User: How can a nanobody grip a site where charged side chains are mixed with rings and small greasy patches? The target is a bacterial histidine phosphatase family protein.

Target: MADDQPPSAPVVIYLTRHAEKNSGPDPALSERGLLRARNIATMLRRAGIAHIYATPFRRAHQTAEALALRMSLTVESYDPGAQAAFARHLLALGGNALVVGHTDTLPELISLLGGTPGMPFLETDFDRVYQLVVAADGLVTTTLLASLP

Starting nanobody: QVQLVESGGGLVQAGGSLRLSCAASGRTSSIFSMGWFRQAPGKEREFVAAILWFEGKTYYADSVKGRFTISRDNAKNTVYLQMNSLKPEDTAVYYCAAEVLVGPSRSDVSSYQYWGQGTQVTVSS

Predicted starting complex, target first:
């Protein structure tokens, strides 16, 4: 007997690099970076975000915190050295997500999710927000958005 | 949201060892890092050691480096501070702390939102 239930709604995954940061080891966000983080929270406030992930760096967590506070969610760490496992986790999770990573890790993660990373990051590229719409059949649509400074 | 309970303090002679424990409960998946701070009478609370909750990377104040070891037991949601080669200068109330909202730095008390009650460590000469 065939299953006539409608397909599940697509899962939408948003991926961005950490915002502008201070200098030094494991730096916090700069004032400019904190503004961008708040603008990301505004941008995504109606996107139905249910899960928020960041690499275990101060700048990555801080980039996600404004949205996390707004949505009463926590920022969860993920291992950028184990991205195949993390991609499988995201695809199995259900619900929309924000993921904060780095210029050297995001292209691989986007590809593992079935998306299209496009041009390599420049060092000054802080505003890329990838929207990956993952359909129930596994088709992934990539749209590149921009966060305000 | 996160509760912290320290144990393991006490009186020890100089050169001796103690192990402090900090049991975390509640929404422990929200923790970014855990730290140990200490406060001697008449002094400000000072950073001792920190551990990242997710990957276990550790950091130490220069005054304790090589003598103290911070570690965690994920199954028990517990952080430990092994204190070796204790000196009278290590006498203080030791506090466990949890950083959930990420602050300016690991050594800044303002980075931590949840604190234990403190446990007294007294090192006699």
């Amino acid at each position: 007997m065939a299953d006539d239930q409608p397909p599940s709604a697509p899962v939408v995954i948003y991926l961005t690099r950490h915002a502008e940061k201070n200098s030094g080891p494991d730096p916090a966000l700069s004032e400019r970076g904190l503004l961008r983080a708040r603008n990301i929270a505004t941008m995504l406030r109606r996107a139905g975000i249910a899960h928020i992930y960041a690499t275990p760096f101060r700048r990555a967590h801080q980039t996600a915190e404004a949205l996390a506070l707004r949505m009463s969610l926590t920022v969860e760490s993920y291992d950028p050295g184990a991205q195949a496992a993390f991609a499988r986790h995201l695809l199995a999770l259900g619900g929309n997500a924000l993921v904060v990573g780095h210029t050297d890790t995001l292209p691989e993660l986007i590809s593992l999710l079935g998306g299209t990373p496009g041009m390599p990051f420049l060092e000054t590229d802080f505003d890329r927000v990838y929207q990956l719409v993952v359909a129930a059949d596994g088709l992934v649509t990539t749209t590149l958005l921009a966060s305000l400074p | 949201q996160v509760q912290l309970v320290e144990s393991g303090g006490g009186l020890v002679q100089a050169g001796g060892s103690l192990r402090l424990s900090c049991a975390a409960s509640g929404r422990t998946s929200s923790i970014f890092s855990m730290g140990w701070f200490r406060q001697a009478p008449g002094k400000e609370r000072e950073f001792v050691a920190a551990i990242l909750w997710f990957e276990g990377k550790t950091y130490y104040a220069d005054s304790v480096k090589g003598r103290f070891t911070i570690s965690r037991d994920n199954a028990k949601n517990t952080v430990y501070l092994q204190m070796n080669s204790l000196k009278p200068e290590d006498t203080a109330v030791y506090y466990c702390a949890a950083e959930v909202l990420v602050g300016p730095s690991r050594s800044d008390v303002s980075s931590y939102q949840y604190w234990g009650q403190g446990t007294q460590v007294t090192v006699s000469s």

Expert: It has to cover nonpolar surface while leaving polar groups with partners. Numbering runs sequentially along each chain, not by an antibody scheme. At the start, binder F32 in CDR1 rests on target P56, F57, R58 and H61, and F54 in CDR2 on target P56 and S77 to D79. In CDR3, E99 forms a salt bridge with target R58, while V102 lies against helical R58, H61, Q62 and E65. All structures and binding effects here are computed from modelled interfaces, not measured.

User: Each swap changes the binder and is compared with the baseline, the best design so far. What about F32->G with V102->L?

Expert: This candidate ranks far lower, with no reliable pose. Glycine removes the ring covering target P56, F57, R58 and H61, while leucine needs more room against the helix. Either could be responsible.

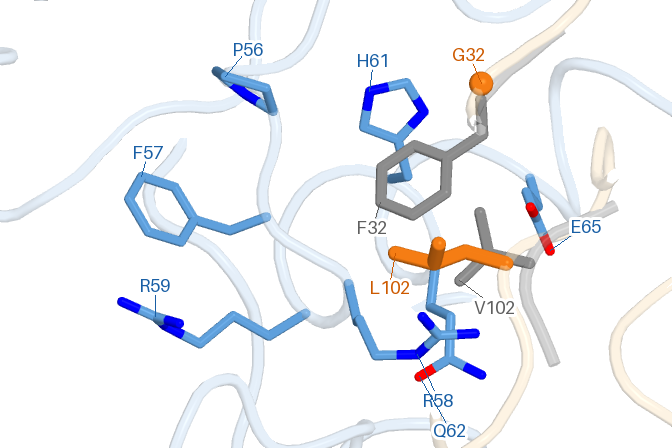
F32->G and V102->L overlaid near target F57, R58 and Q62, with old side chains gray, new ones orange and target residues blue. In every panel, a dashed line is a polar contact in that particular model; the text follows the consensus of the predictions, so the two can differ.

User: S30->H with V102->H?

Expert: The pair is predicted to be severely damaging, leaving the pose uncertain. S30 in CDR1 only grazes target T74, so a bulky polar ring at the closely packed position 102 is the likelier cause.

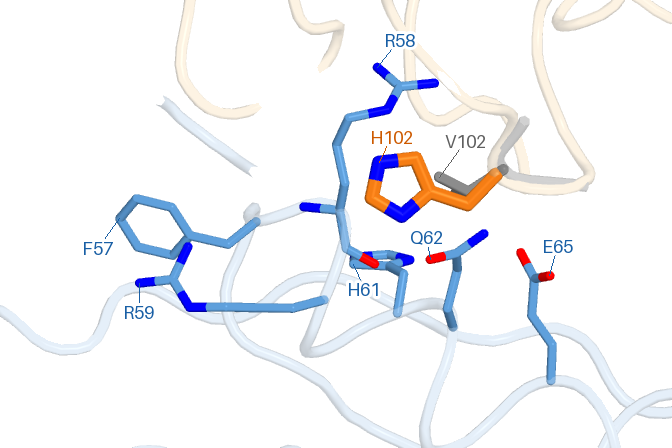
V102->H overlaid near target R58, H61, Q62 and E65.

User: S30->W with V100->I?

Expert: It is predicted to bind far worse, and no convincing pose emerges. S30 and CDR3's V100 only brush target T74 and E65, respectively. Both swaps add bulk, but those faint contacts don't explain the loss.

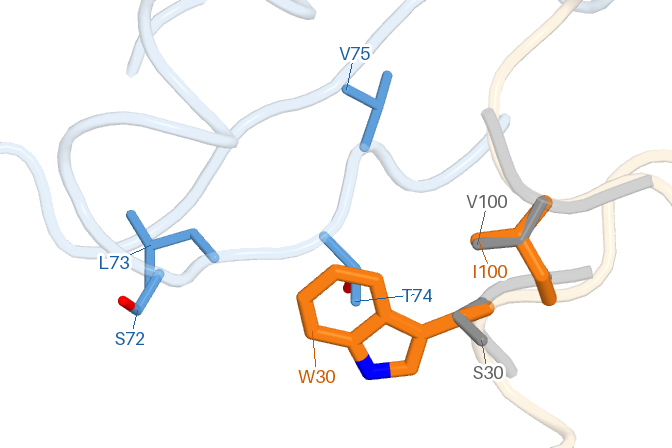
S30->W and V100->I overlaid near target S72 to V75.

User: F32->D with G103->Y?

Expert: The candidate ranks much lower and cannot be placed reliably. Aspartate puts a charge where a ring packs. G103 in CDR3 hydrogen-bonds to target R58 through its backbone, an approach that tyrosine might obstruct.

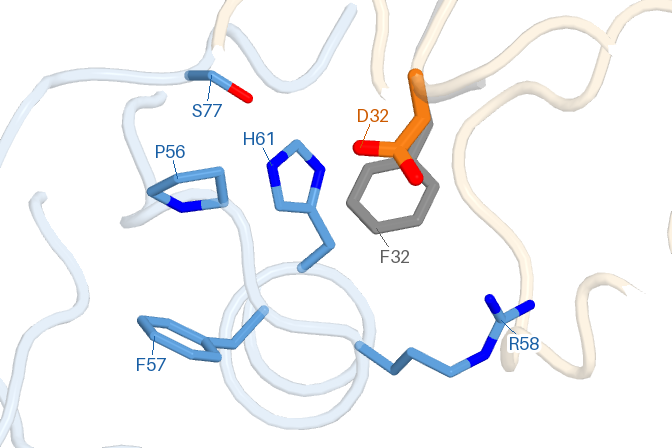
F32->D overlaid near target P56, F57, R58 and H61.

User: S30->R with V102->I?

Expert: Predicted binding is far worse, without a trustworthy pose. Isoleucine adds just one carbon, which may crowd V102's backbone hydrogen bonds to target Q62 and E65. The arginine near target T74 could also be responsible.

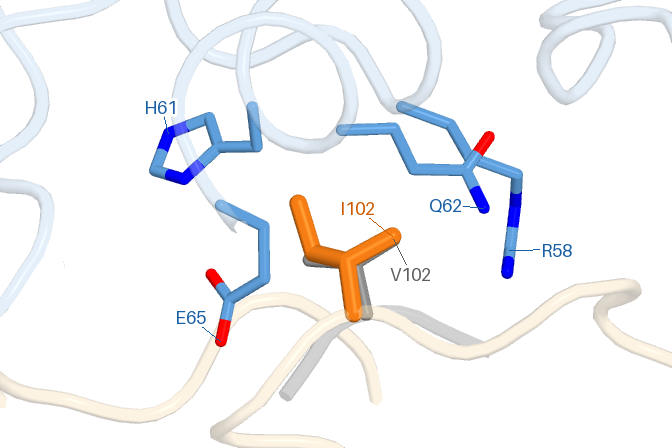
V102->I beside target R58, H61, Q62 and E65.

User: R27->N with F32->G?

Expert: This is predicted to be heavily damaging, with the pose unresolved. R27 in CDR1 hardly reaches target T74, so losing the F32 ring is the more plausible cause. The starting design remains the baseline.

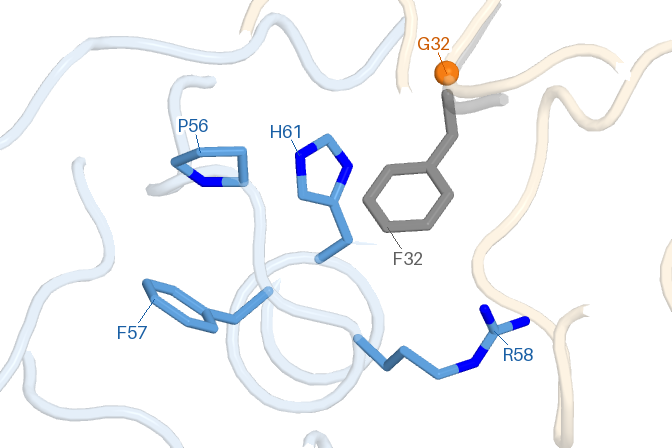
F32->G overlaid near target P56, F57, R58 and H61.

User: L52->I on its own?

Expert: It ranks higher and becomes the baseline. Both side chains at this CDR2 position only skim target P56, but binder E55 now packs against that proline. Branching closer to the backbone may subtly reposition the loop.

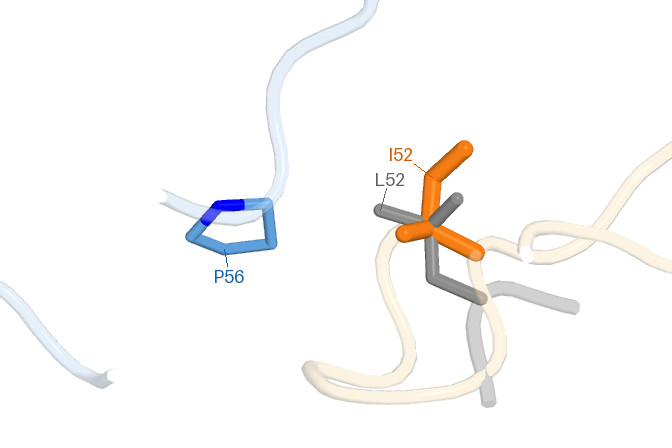
L52->I beside target P56.

User: F32->Y with Y59->F?

Expert: The candidate is predicted to bind much worse. Y32 keeps target F57, R58 and H61 and hydrogen-bonds to the R58 backbone, but leaves P56. Position 59 in CDR2 loses its faint touch on target D26. These modest shifts don't readily explain so large a drop.

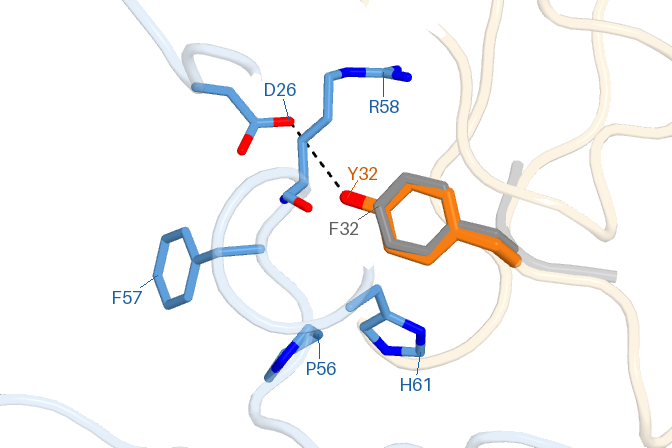
F32->Y beside target P56, F57, R58 and H61.

User: V102->Y with S111->Q?

Expert: It ranks far lower, with no dependable pose. S111 in CDR3 scarcely meets target R58, whereas tyrosine must fit where valine already lies against the helix. Crowding there is a reasonable guess.

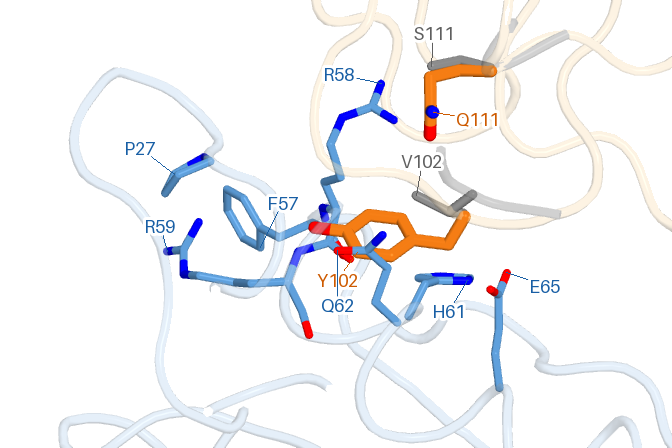
V102->Y and S111->Q overlaid near target R58, H61, Q62 and E65.

User: V102->W alone?

Expert: It is predicted to be severely damaging, and the pose becomes uncertain. This time position 102 is isolated. Every replacement so far is larger than valine, suggesting that its backbone bonds to target Q62 and E65 need a compact side chain.

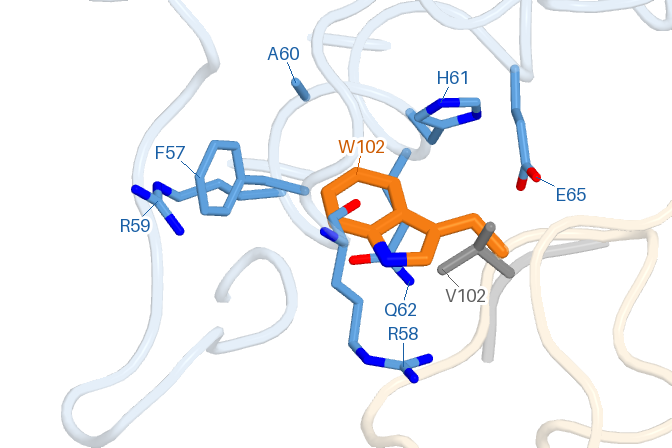
V102->W overlaid near target R58, H61, Q62 and E65.

User: E55->S with R106->Y?

Expert: The pair is predicted to be advantageous, and both swaps join I52 in the baseline. S55 still packs on target P56. In CDR3, position 106 trades a salt bridge with target D26 for packing on P25. Binder L101 and V102 lose packing on target L69 and E65, respectively. R106 starts out near the like-charged target R58, so removing its charge may help, though neither swap is tested alone.

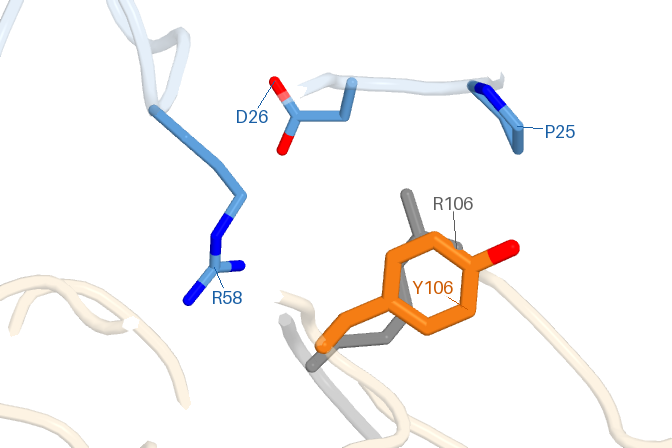
R106->Y beside target P25, D26 and R58.

User: F32->N alone?

Expert: It ranks far lower and yields no credible pose. A small polar amide probably cannot replace the broad face that phenylalanine lays against target P56, F57, R58 and H61.

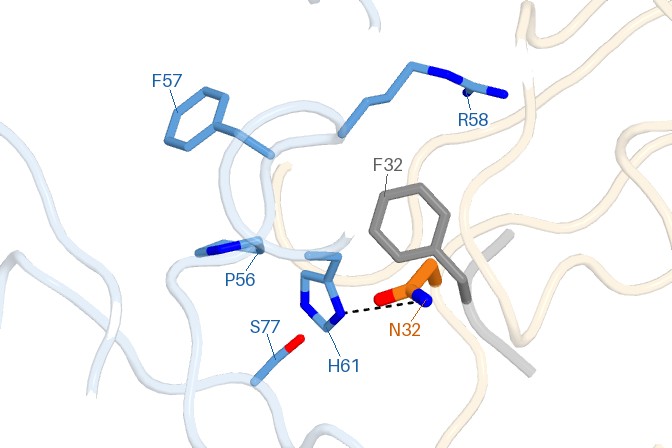
F32->N beside target P56, F57, R58 and H61.

User: I52->N with P104->N?

Expert: This candidate is predicted to bind better, and both swaps carry forward. N52 turns glancing contacts with target D26 and P56 into a hydrogen bond to the P56 backbone. Position 104 in CDR3 still only grazes target A28 and R58. Binder G103 gains a backbone bond to target Q62, and Y106 packs on and hydrogen-bonds to target D26, while F32 leaves P56. The new bond at 52 or a CDR3 freed of proline's constraint could each contribute.

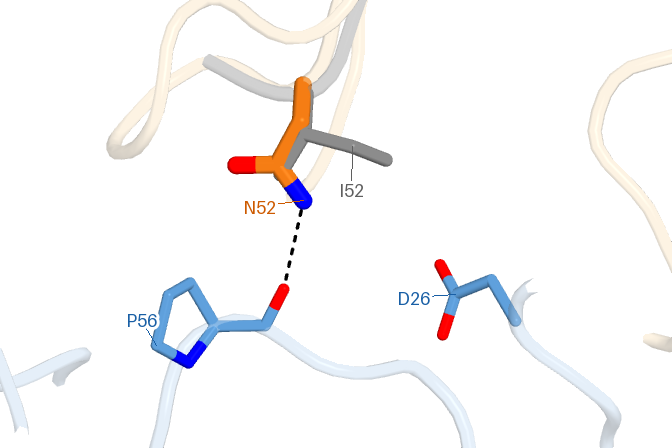
I52->N beside target D26 and P56.

User: N104->W?

Expert: It ranks lower, so N104 stays. Tryptophan packs on target A28 and L34, where asparagine only brushes A28 and R58. Added contact does not guarantee a better fit, and the large ring may disturb neighbouring CDR3 bonds.

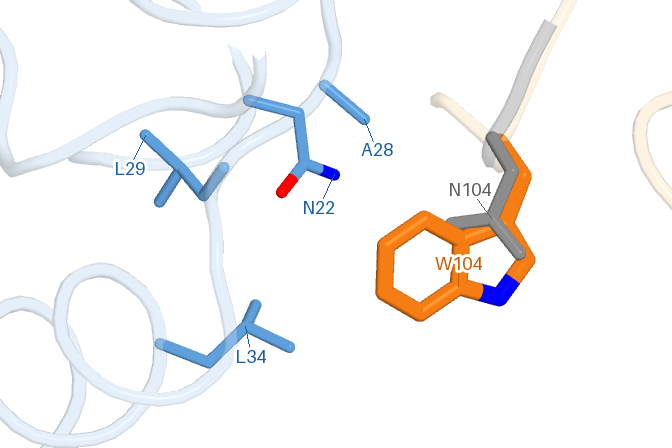
N104->W beside target N22, A28, L29 and L34.

User: N52->R with N104->G?

Expert: Predicted binding is far worse, with no settled pose. Arginine is probably too long to reproduce N52's bond to the target P56 backbone, and glycine may loosen CDR3 near target A28 and R58.

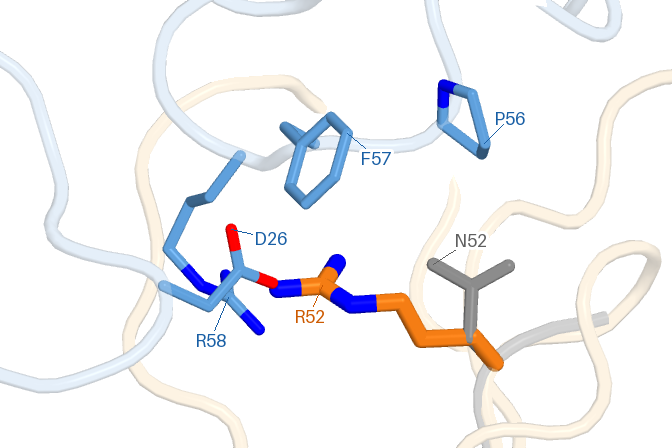
N52->R overlaid near target D26, P56, F57 and R58.

User: N52->L with L101->W?

Expert: The pair is predicted to be strongly damaging, leaving no reliable pose. Leucine's side chain cannot hydrogen-bond to target P56, but the starting design docks with L52. That casts suspicion on tryptophan in CDR3, where L101 packs on target L69 in this baseline, though the effects aren't separated.

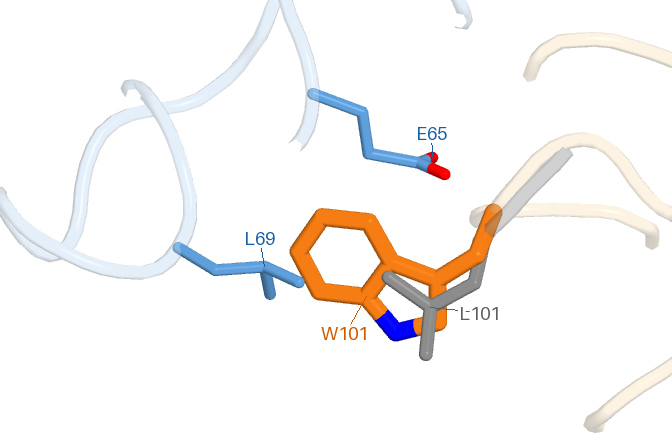
L101->W overlaid near target E65 and L69.

User: Which design comes out best overall?

Expert: The one carrying L52->N, E55->S, P104->N and R106->Y. It ranks far higher than the start, and its interface is predicted with confidence.

Final nanobody: QVQLVESGGGLVQAGGSLRLSCAASGRTSSIFSMGWFRQAPGKEREFVAAINWFSGKTYYADSVKGRFTISRDNAKNTVYLQMNSLKPEDTAVYYCAAEVLVGNSYSDVSSYQYWGQGTQVTVSS

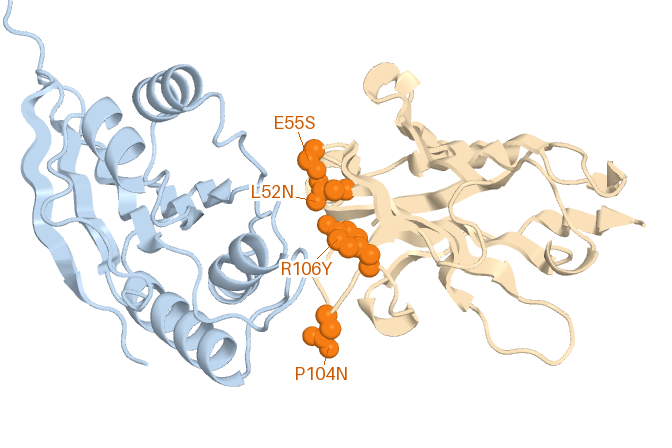
The final complex, with the target pale blue, the binder pale orange and side chains differing from the start as orange spheres.

User: What does this target want from a binder?

Expert: The predictions favor phenylalanine at binder position 32, against target F57, R58 and H61. They favor compact V102 against target R58 and Q62, with its backbone bonded to Q62 and E65, and G103 bonded to R58 and Q62. F54 covers target P56 and S77 to D79, and E99 pairs with target R58, though neither is varied. L101 supplies nonpolar contact with target L69.

Around this core, the favored design has small polar N52 and S55 at target P56, and a neutral aromatic Y106 at target D26 and R58. These and N104 arrive in pairs, so their individual value is uncertain. The predictions argue against replacing the ring at 32 with a small or polar side chain, enlarging 102, or placing tryptophan at 104 simply to gain contact.